The target is dihydroneopterin aldolase from Oceanospirillales.

Target sequence: MTPGHDSRDRIVIRNLQVPTLIGVYDFEREALQTLRMDLTLYTDIRAAGRSDDLADTLNYAAIAEAVVAFGAEARYELLEAFAEALCAELLVRFTADRLDMVLYKDGCIPGARGAELHLTRHRGGQADDRTEN

Starting antibody Fv, with VH and VL each numbered sequentially: VH: DVQLQESGPSLVKPSQTLSLTCSVTGDSVSFGYWSWIRKFPGNRLEYMGYVSYDGSTYYNPSLKSRISITRDTSKNQYYLDLNSVTTEDTATYYCANGSLGYWGQGTLVTVSA VL: DIVLTQSPATLSVTPGNSVSLSCRASQSIDNFLHWYQQKSHESPRLLIKYSSVLESGIPSRFRGRGRGTRFRLSINSVETEDFGMYFCQQWLLKSRTFGGGTKLEIK

Structure prediction before any mutation:
């Protein structure tokens, strides 16, 4: 059995624009930059499929709004710190089994298109431990 | 360190507009979301709405026809206007950030003839 | 609109005993339920987010559980600083609603 066999349902959002305060330099601390993001959340959609009720679905609109709200409130310096915190938030908030994220910070390196961070995170025993505390 | 402080009148007459200011230090109203919440006599809380980093707003549907939330980035302040008040609008008014992790101290506003 | 109903309205307890507070939603809000404490003459303080995630700096005697429409906040061995109002609050999409509150008072 390959990983993810039991939870193949997923929500995919591509090219999501995420204004946020990001970077270490003074000019970066004074204005929002727009990160671009591709997201895949592996999550159970059966409740919403049965009810056809918007409150039972945490569909792509809810995820996109959550990500944009997170970015607007975030004040991280490092792209890695932003990505870690956002992944942790999304896995708890949407009860996803797995999250794949690609972040693009365009224009941050002279002579390059930008920096790009790829990560995969899973809900694990640590999350269960924190929810029991 | 983020701090929020409400200011405005403590007494407003019925049918007038209640106007409050939130002054923010330690953060900028150009970023994030900035909320208004009120607590009625009897300890019921009501989320009133927010203004966001790009000036967009959300208002509680029960208040939508009467409420306006705006900001002034040059003063680092944001504002609540509540039109056509009645005695039922008597409450302690709080400003807070978007996560509701930082709150002002609150200001009691009484609506009375 | 989503209505949150908290019970009991008032809970009297002797310090050292444990308590459980209830919050019920009029429709499923998954785990988007948060708990706040408000002591007399203070602003509300976030205790628990997403039903069960303890906020930084909150004592481990506080514990949240629930998903869907039924939620509980437990306080193991209540201390004197725990008395005050407790509110549940939902945040599904843009909507934000508070419950009516539970007053925890000394017996």
């Amino acid at each position: 059995m390959t990983p993810g066999h039991d939870s193949r349902d997923r929500i995919v959002i591509r090219n999501l624009q995420v204004p946020t305060l990001i970077g270490v330099y003074d000019f970066e601390r004074e204005a929002l930059q727009t990160l671009r993001m591709d997201l895949t959340l592996y999550t159970d959609i059966r409740a919403a499929g049965r009810s056809d009720d918007l409150a039972d679905t945490l569909n792509y609109a809810a995820i996109a709004e959550a990500v944009v709200a997170f970015g607007a409130e975030a004040r991280y310096e490092l792209l890695e710190a932003f990505a870690e915190a956002l992944c942790a938030e999304l896995l708890v908030r949407f009860t996803a089994d797995r999250l794949d994220m690609v972040l693009y910070k365009d224009g941050c390196i002279p002579g390059a298109r930008g920096a790009e961070l790829h990560l995969t995170r899973h809900r694990g025993g640590q999350a269960d431990d924190r929810t029991e505390n | 360190d983020v701090q929020l402080q409400e200011s405005g009148p403590s007494l407003v007459k019925p049918s007038q507009t209640l106007s409050l200011t939130c002054s923010v230090t330690g953060d900028s109203v150009s970023f994030g979301y900035w909320s208004w919440i009120r607590k009625f006599p009897g300890n019921r809380l009501e989320y009133m709405g927010y203004v966001s980093y790009d000036g967009s707003t959300y208002y509680n549907p029960s208040l939508k026809s009467r409420i306006s939330i705006t900001r002034d980035t040059s003063k680092n302040q944001y504002y609540l206007d509540l039109n056509s008040v009645t005695t039922e609008d008597t409450a302690t008014y709080y400003c807070a950030n978007g996560s509701l992790g930082y709150w002002g101290q609150g200001t009691l506003v009484t609506v009375s003839a | 609109d989503i209505v949150l109903t908290q019970s009991p309205a008032t809970l009297s307890v002797t310090p050292g005993n444990s308590v459980s507070l209830s919050c019920r939603a009029s429709q499923s809000i998954d785990n988007f339920l948060h708990w706040y404490q408000q002591k007399s003459h203070e602003s509300p303080r976030l205790l628990i987010k997403y039903s069960s995630v303890l906020e930084s700096g909150i004592p481990s005697r506080f514990r949240g559980r629930g998903r869907g429409t039924r939620f509980r906040l437990s306080i193991n061995s209540v201390e004197t600083e725990d008395f005050g109002m407790y509110f549940c609050q939902q945040w599904l999409l843009k909507s934000r609603t508070f419950g009516g509150g539970t007053k925890l008072e000394i017996k």

All structures and binding changes described here are computed predictions, not measurements.

## Round 1: VH Y33V + VL K94H

Together, VH Y33V + VL K94H score far below the starting design. In CDR-H1, Y33 lies against the target's helical A69 and A72 and hydrogen-bonds to E73 through its backbone, while K94 in CDR-L3 touches target E65. The variant has no reliable pose. Valine may cover the helix poorly, but the two edits cannot be judged separately.

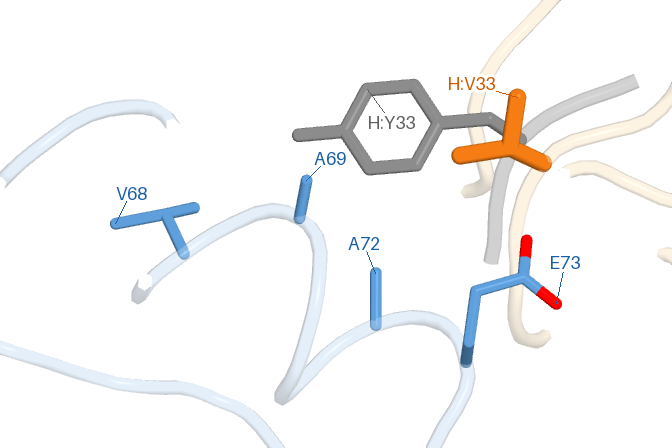
VH Y33V beside target V68, A69, A72 and E73, with the old side chain gray, the new one orange and target residues blue. Throughout, dashed lines are the polar contacts of just the one model drawn; the discussion ignores those that don't recur across predictions.

## Round 2: VL S28Y

VL S28Y is predicted to diminish binding. The CDR-L1 serine only grazes target A55, and with tyrosine the complex cannot be placed with confidence. A bulky ring may be hard to accommodate at this edge.

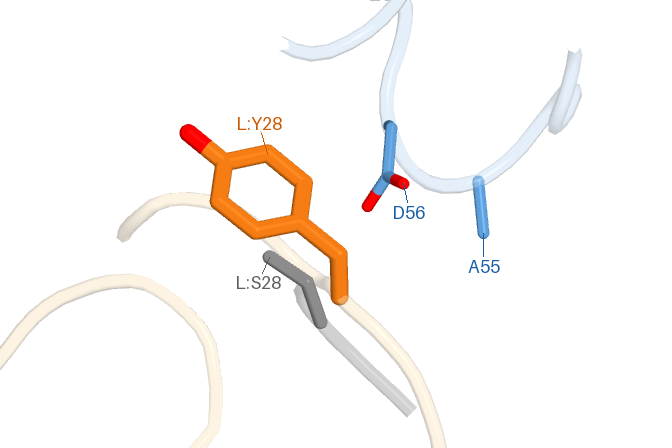
VL S28Y, laid onto the earlier design's pose, near target A55 and D56.

## Round 3: VL Y50W

VL Y50W brings a predicted gain and becomes the incumbent. The CDR-L2 tyrosine hydrogen-bonds to target E89 and rests against E89, V92 and R93 on one helix. Tryptophan keeps only the R93 contact in this model. Its broader ring may suit the arginine's flat, charged group well enough to outweigh the lost hydrogen bond.

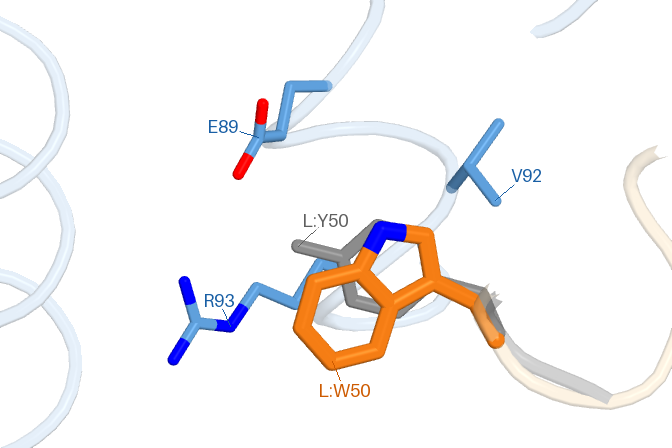
VL Y50W with target E89, V92 and R93.

## Round 4: VH F31V

Predicted binding is much weaker with VH F31V. The CDR-H1 phenylalanine nestles among the target's loop residues L21, A31, L32 and R75, and its replacement leaves no dependable pose. Valine is also hydrophobic, but probably too short to fill this site.

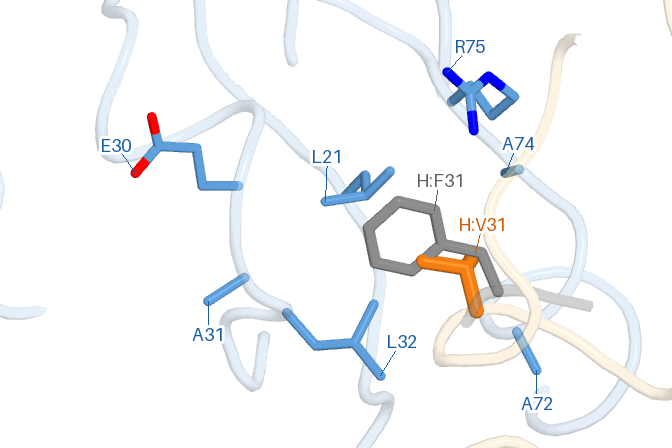
VH F31V among target L21, E30, A31, L32, A72, A74 and R75.

## Round 5: VL S52W

VL S52W scores level with the incumbent and is not kept. The CDR-L2 serine has no lasting contact, whereas tryptophan reaches target T95 and D129. Elsewhere, VL R70 meets target E132 and VL R72 forms a salt bridge with it. These additions bring no net benefit, perhaps because they are exposed to water.

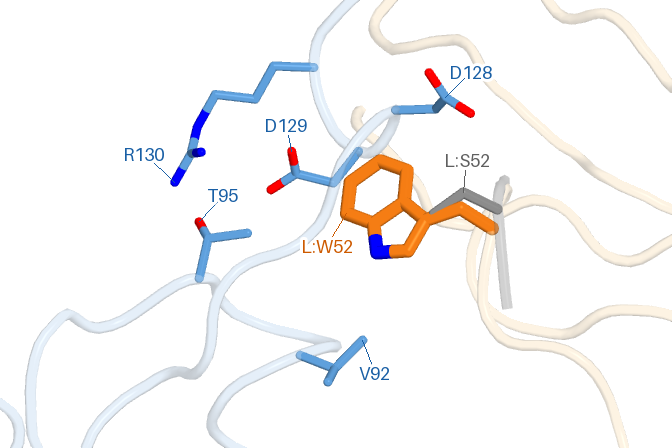
VL S52W near target V92, T95, D128, D129 and R130.

## Round 6: VH F31P

VH F31P causes a large predicted loss. The ring that meets target L21, A31, L32 and R75 is gone again, and the binder's placement becomes uncertain. Proline lacks phenylalanine's reach and may also distort CDR-H1.

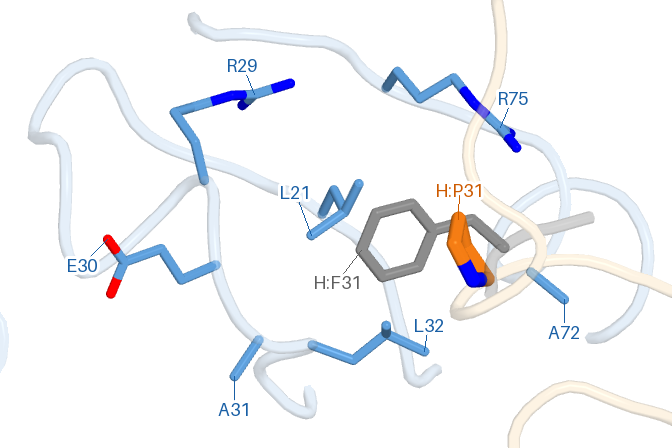
VH F31P with target L21, R29, E30, A31, L32, A72 and R75.

## Round 7: VH Y53E

With VH Y53E, the design is predicted to bind far worse. The CDR-H2 tyrosine covers a nonpolar patch formed by target P19, L32 and A72. Glutamate yields no trustworthy pose, plausibly because it removes the ring and brings a charge to a surface that cannot compensate it.

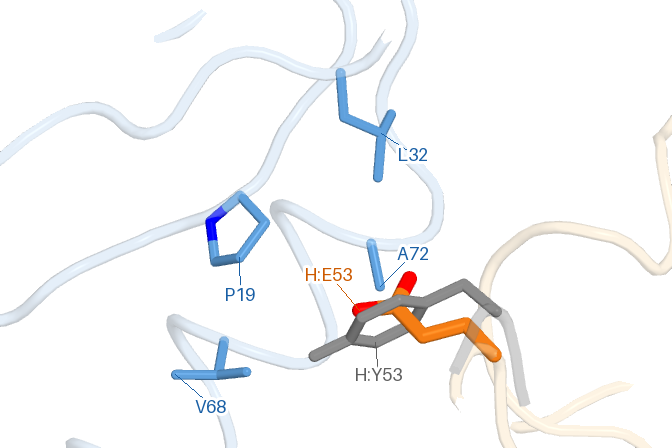
VH Y53E facing target P19, L32, V68 and A72.

## Round 8: VH D27R

VH D27R scores far below the incumbent. The CDR-H1 aspartate forms a salt bridge with target R75, and the arginine variant has no well-defined pose. Reversing the charge probably turns attraction into repulsion.

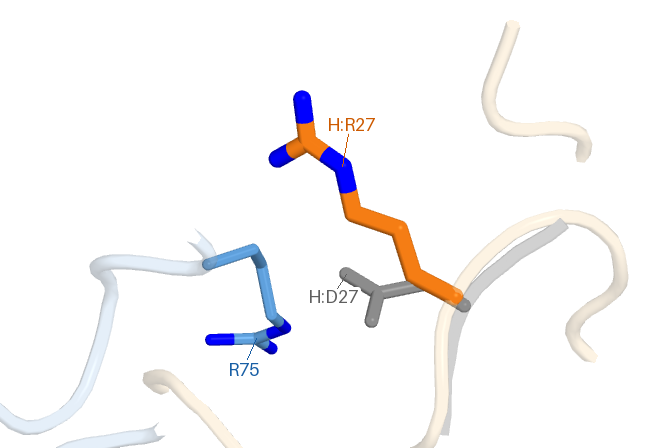
VH D27R, laid onto the earlier design's pose, beside target R75.

## Round 9: VH W34T

VH W34T is predicted to diminish binding sharply. This CDR-H1 tryptophan has no persistent target contact, yet the model cannot settle on a pose without it. Contacts do not explain the loss; the large side chain may support the loop from within.

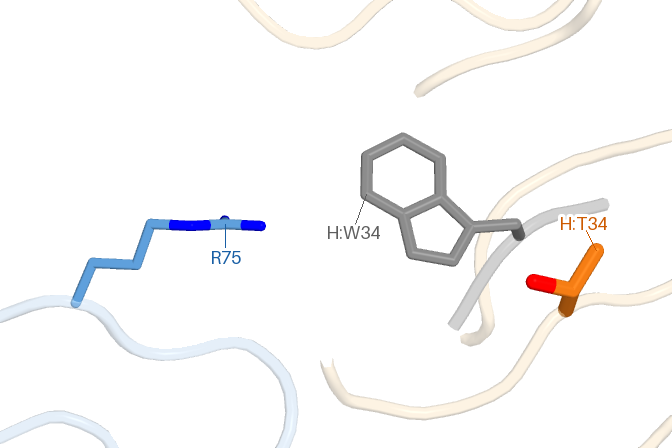
VH W34T with target R75.

## Round 10: VL D30N

Predicted binding is essentially unchanged by VL D30N, so the incumbent stays. Neither aspartate nor asparagine at this CDR-L1 position engages the target consistently, which suggests that the charge matters little here.

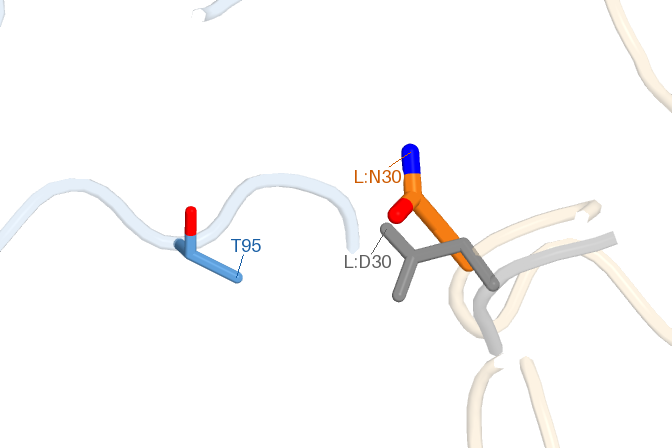
VL D30N near target T95.

## Round 11: VL N31L

A large predicted loss follows VL N31L. The CDR-L1 asparagine hydrogen-bonds to the backbone of target V92, and the leucine variant cannot be docked reliably. Leucine's side chain cannot make that bond and apparently offers nothing adequate in exchange.

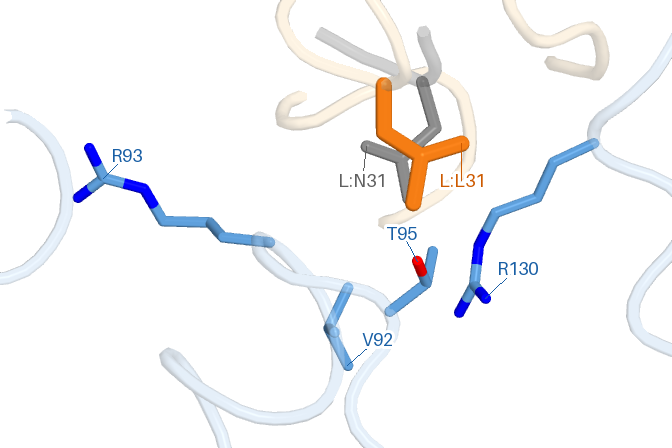
VL N31L with target V92, R93, T95 and R130.

## Round 12: VH F31R

VH F31R is predicted to bind much worse, and no convincing pose emerges. Arginine is long, but it would bring a positive charge among target L21, A31 and L32, close to R75. With valine and proline also faring badly, the site appears to need both bulk and a nonpolar surface.

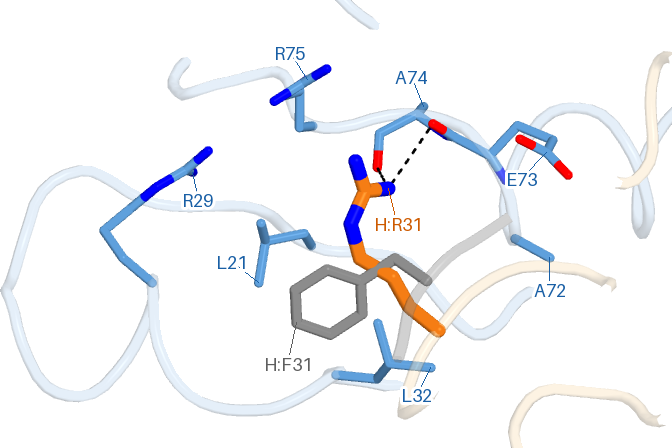
VH F31R among target L21, R29, L32, A72, E73, A74 and R75.

## Round 13: VH S30L + VL F32E

VH S30L + VL F32E is predicted to boost binding, and both edits join Y50W in the incumbent. In CDR-H1, leucine brushes target E30 and L32, where serine had no stable contact. In CDR-L1, glutamate trades phenylalanine's packing against target R93 and F94 for a salt bridge with R93. The charge pairing is an appealing explanation, but neither edit is tested alone.

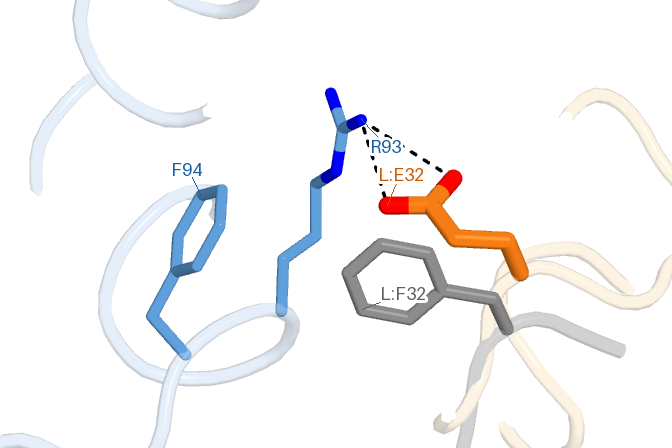
VL F32E with target R93 and F94.

## Round 14: VH F31Y + VH Y33F

The pair VH F31Y + VH Y33F scores below the incumbent and is dropped. Y31 keeps contact with target L21, L32 and R75, loses A31, and exchanges packing against E30 for a hydrogen bond to its backbone. F33 preserves the contacts with target A69, A72 and E73, including the backbone hydrogen bond. The added hydroxyl at 31 may disturb a snug fit, though the one removed at 33 could also matter.

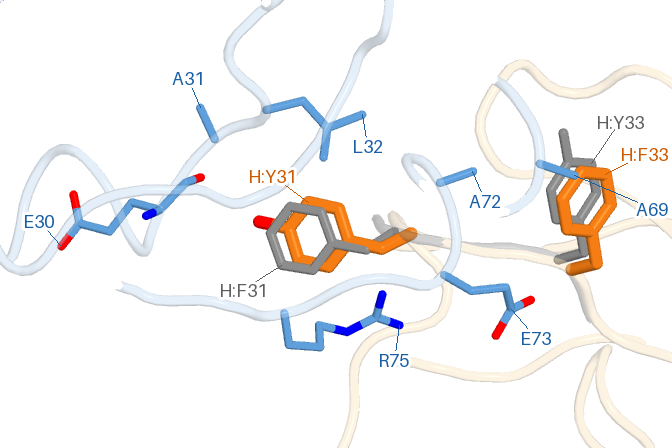
VH F31Y + VH Y33F with target E30, A31, L32, A69, A72, E73 and R75.

## Round 15: VH G32S

Predicted binding is weaker with VH G32S. Serine retains the CDR-H1 glycine's backbone-to-backbone hydrogen bond with target A72, and adds packing and a hydrogen bond with E73. However, neighbouring VH Y33 loses its hold on A69 and E73. Even a small side chain seems to shift the loop, costing more than it adds.

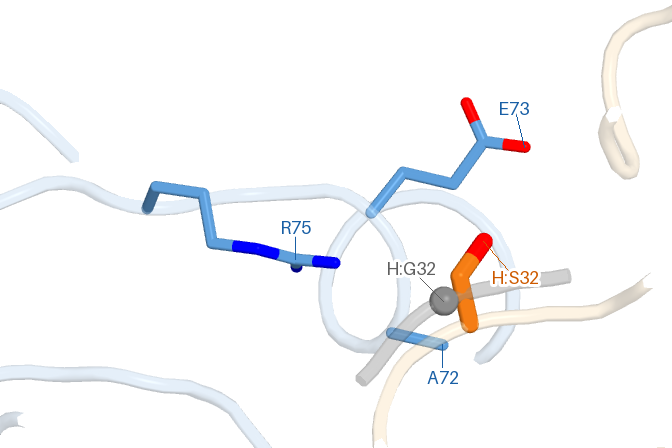
VH G32S beside target A72, E73 and R75.

## Round 16: VL N31F

VL N31F scores above the incumbent and replaces it. Asparagine's hydrogen bonds to the backbone of target V92 and R93 disappear, but phenylalanine stays against R93 and extends to R130 and T131. Meanwhile, VH F31 loses its packing against target R75. Given leucine's result, hydrophobicity alone seems insufficient: a flat ring may better suit the two arginines. Leucine was tried before round 13, however, so the backgrounds differ.

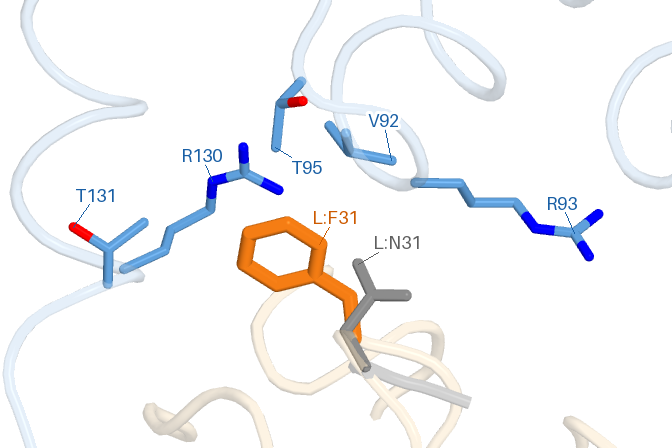
VL N31F with target V92, R93, T95, R130 and T131.

## Round 17: VH S28I

VH S28I produces a large predicted loss and is discarded. The CDR-H1 serine just skims target R75, and isoleucine lightly touches both R29 and R75. Such faint contacts do not account for the drop, though a branched side chain might strain the loop.

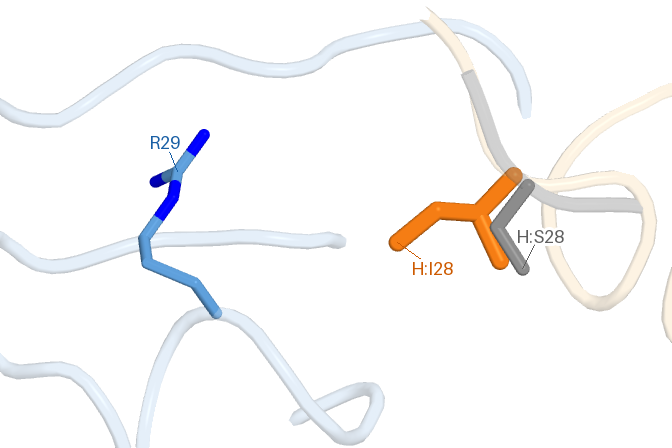
VH S28I near target R29.

## What the predictions favor

The best design is the round 16 incumbent, carrying VH S30L + VL N31F + VL F32E + VL Y50W. It is predicted to bind far better than the starting design, with a confidently modelled interface.

Final sequences: VH: DVQLQESGPSLVKPSQTLSLTCSVTGDSVLFGYWSWIRKFPGNRLEYMGYVSYDGSTYYNPSLKSRISITRDTSKNQYYLDLNSVTTEDTATYYCANGSLGYWGQGTLVTVSA VL: DIVLTQSPATLSVTPGNSVSLSCRASQSIDFELHWYQQKSHESPRLLIKWSSVLESGIPSRFRGRGRGTRFRLSINSVETEDFGMYFCQQWLLKSRTFGGGTKLEIK

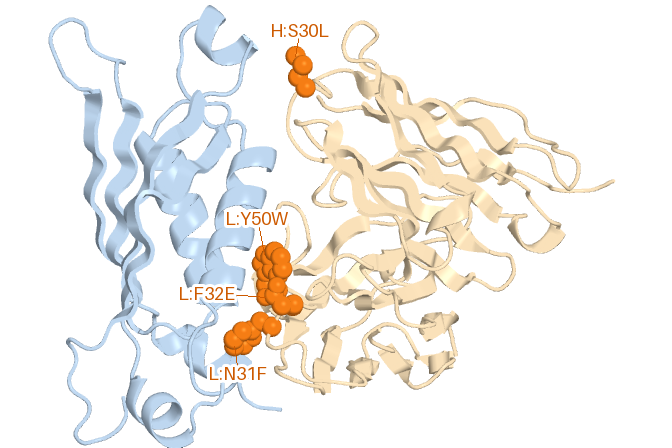
The whole final complex, with the target pale blue, the binder pale orange and side chains that differ from the start as orange spheres.

On the VH side, the predictions favor keeping the original anchors. F31 supplies a nonpolar ring for target L21, A31 and L32, Y53 covers L32 and A72, and D27 offers a negative charge to R75. G32 and Y33 hold the helix around A72 and E73 through backbone hydrogen bonds and close packing, with glycine preferred to serine at 32.

On the VL side, they favor surrounding target R93 with aromatic rings and an acid. In the final model, W50 lies along E89, V92 and R93, and F31 spans R93, R130 and T131. E32 forms the salt bridge with R93, although its predicted benefit is inseparable from that of VH S30L.

The predictions argue against small or charged residues at VH 31, an acid at VH 53, a positive charge at VH 27 and leucine at VL 31. They also discourage disturbing VH W34 or adding bulk at position 28 of either chain, even though these residues make little or no contact with the target.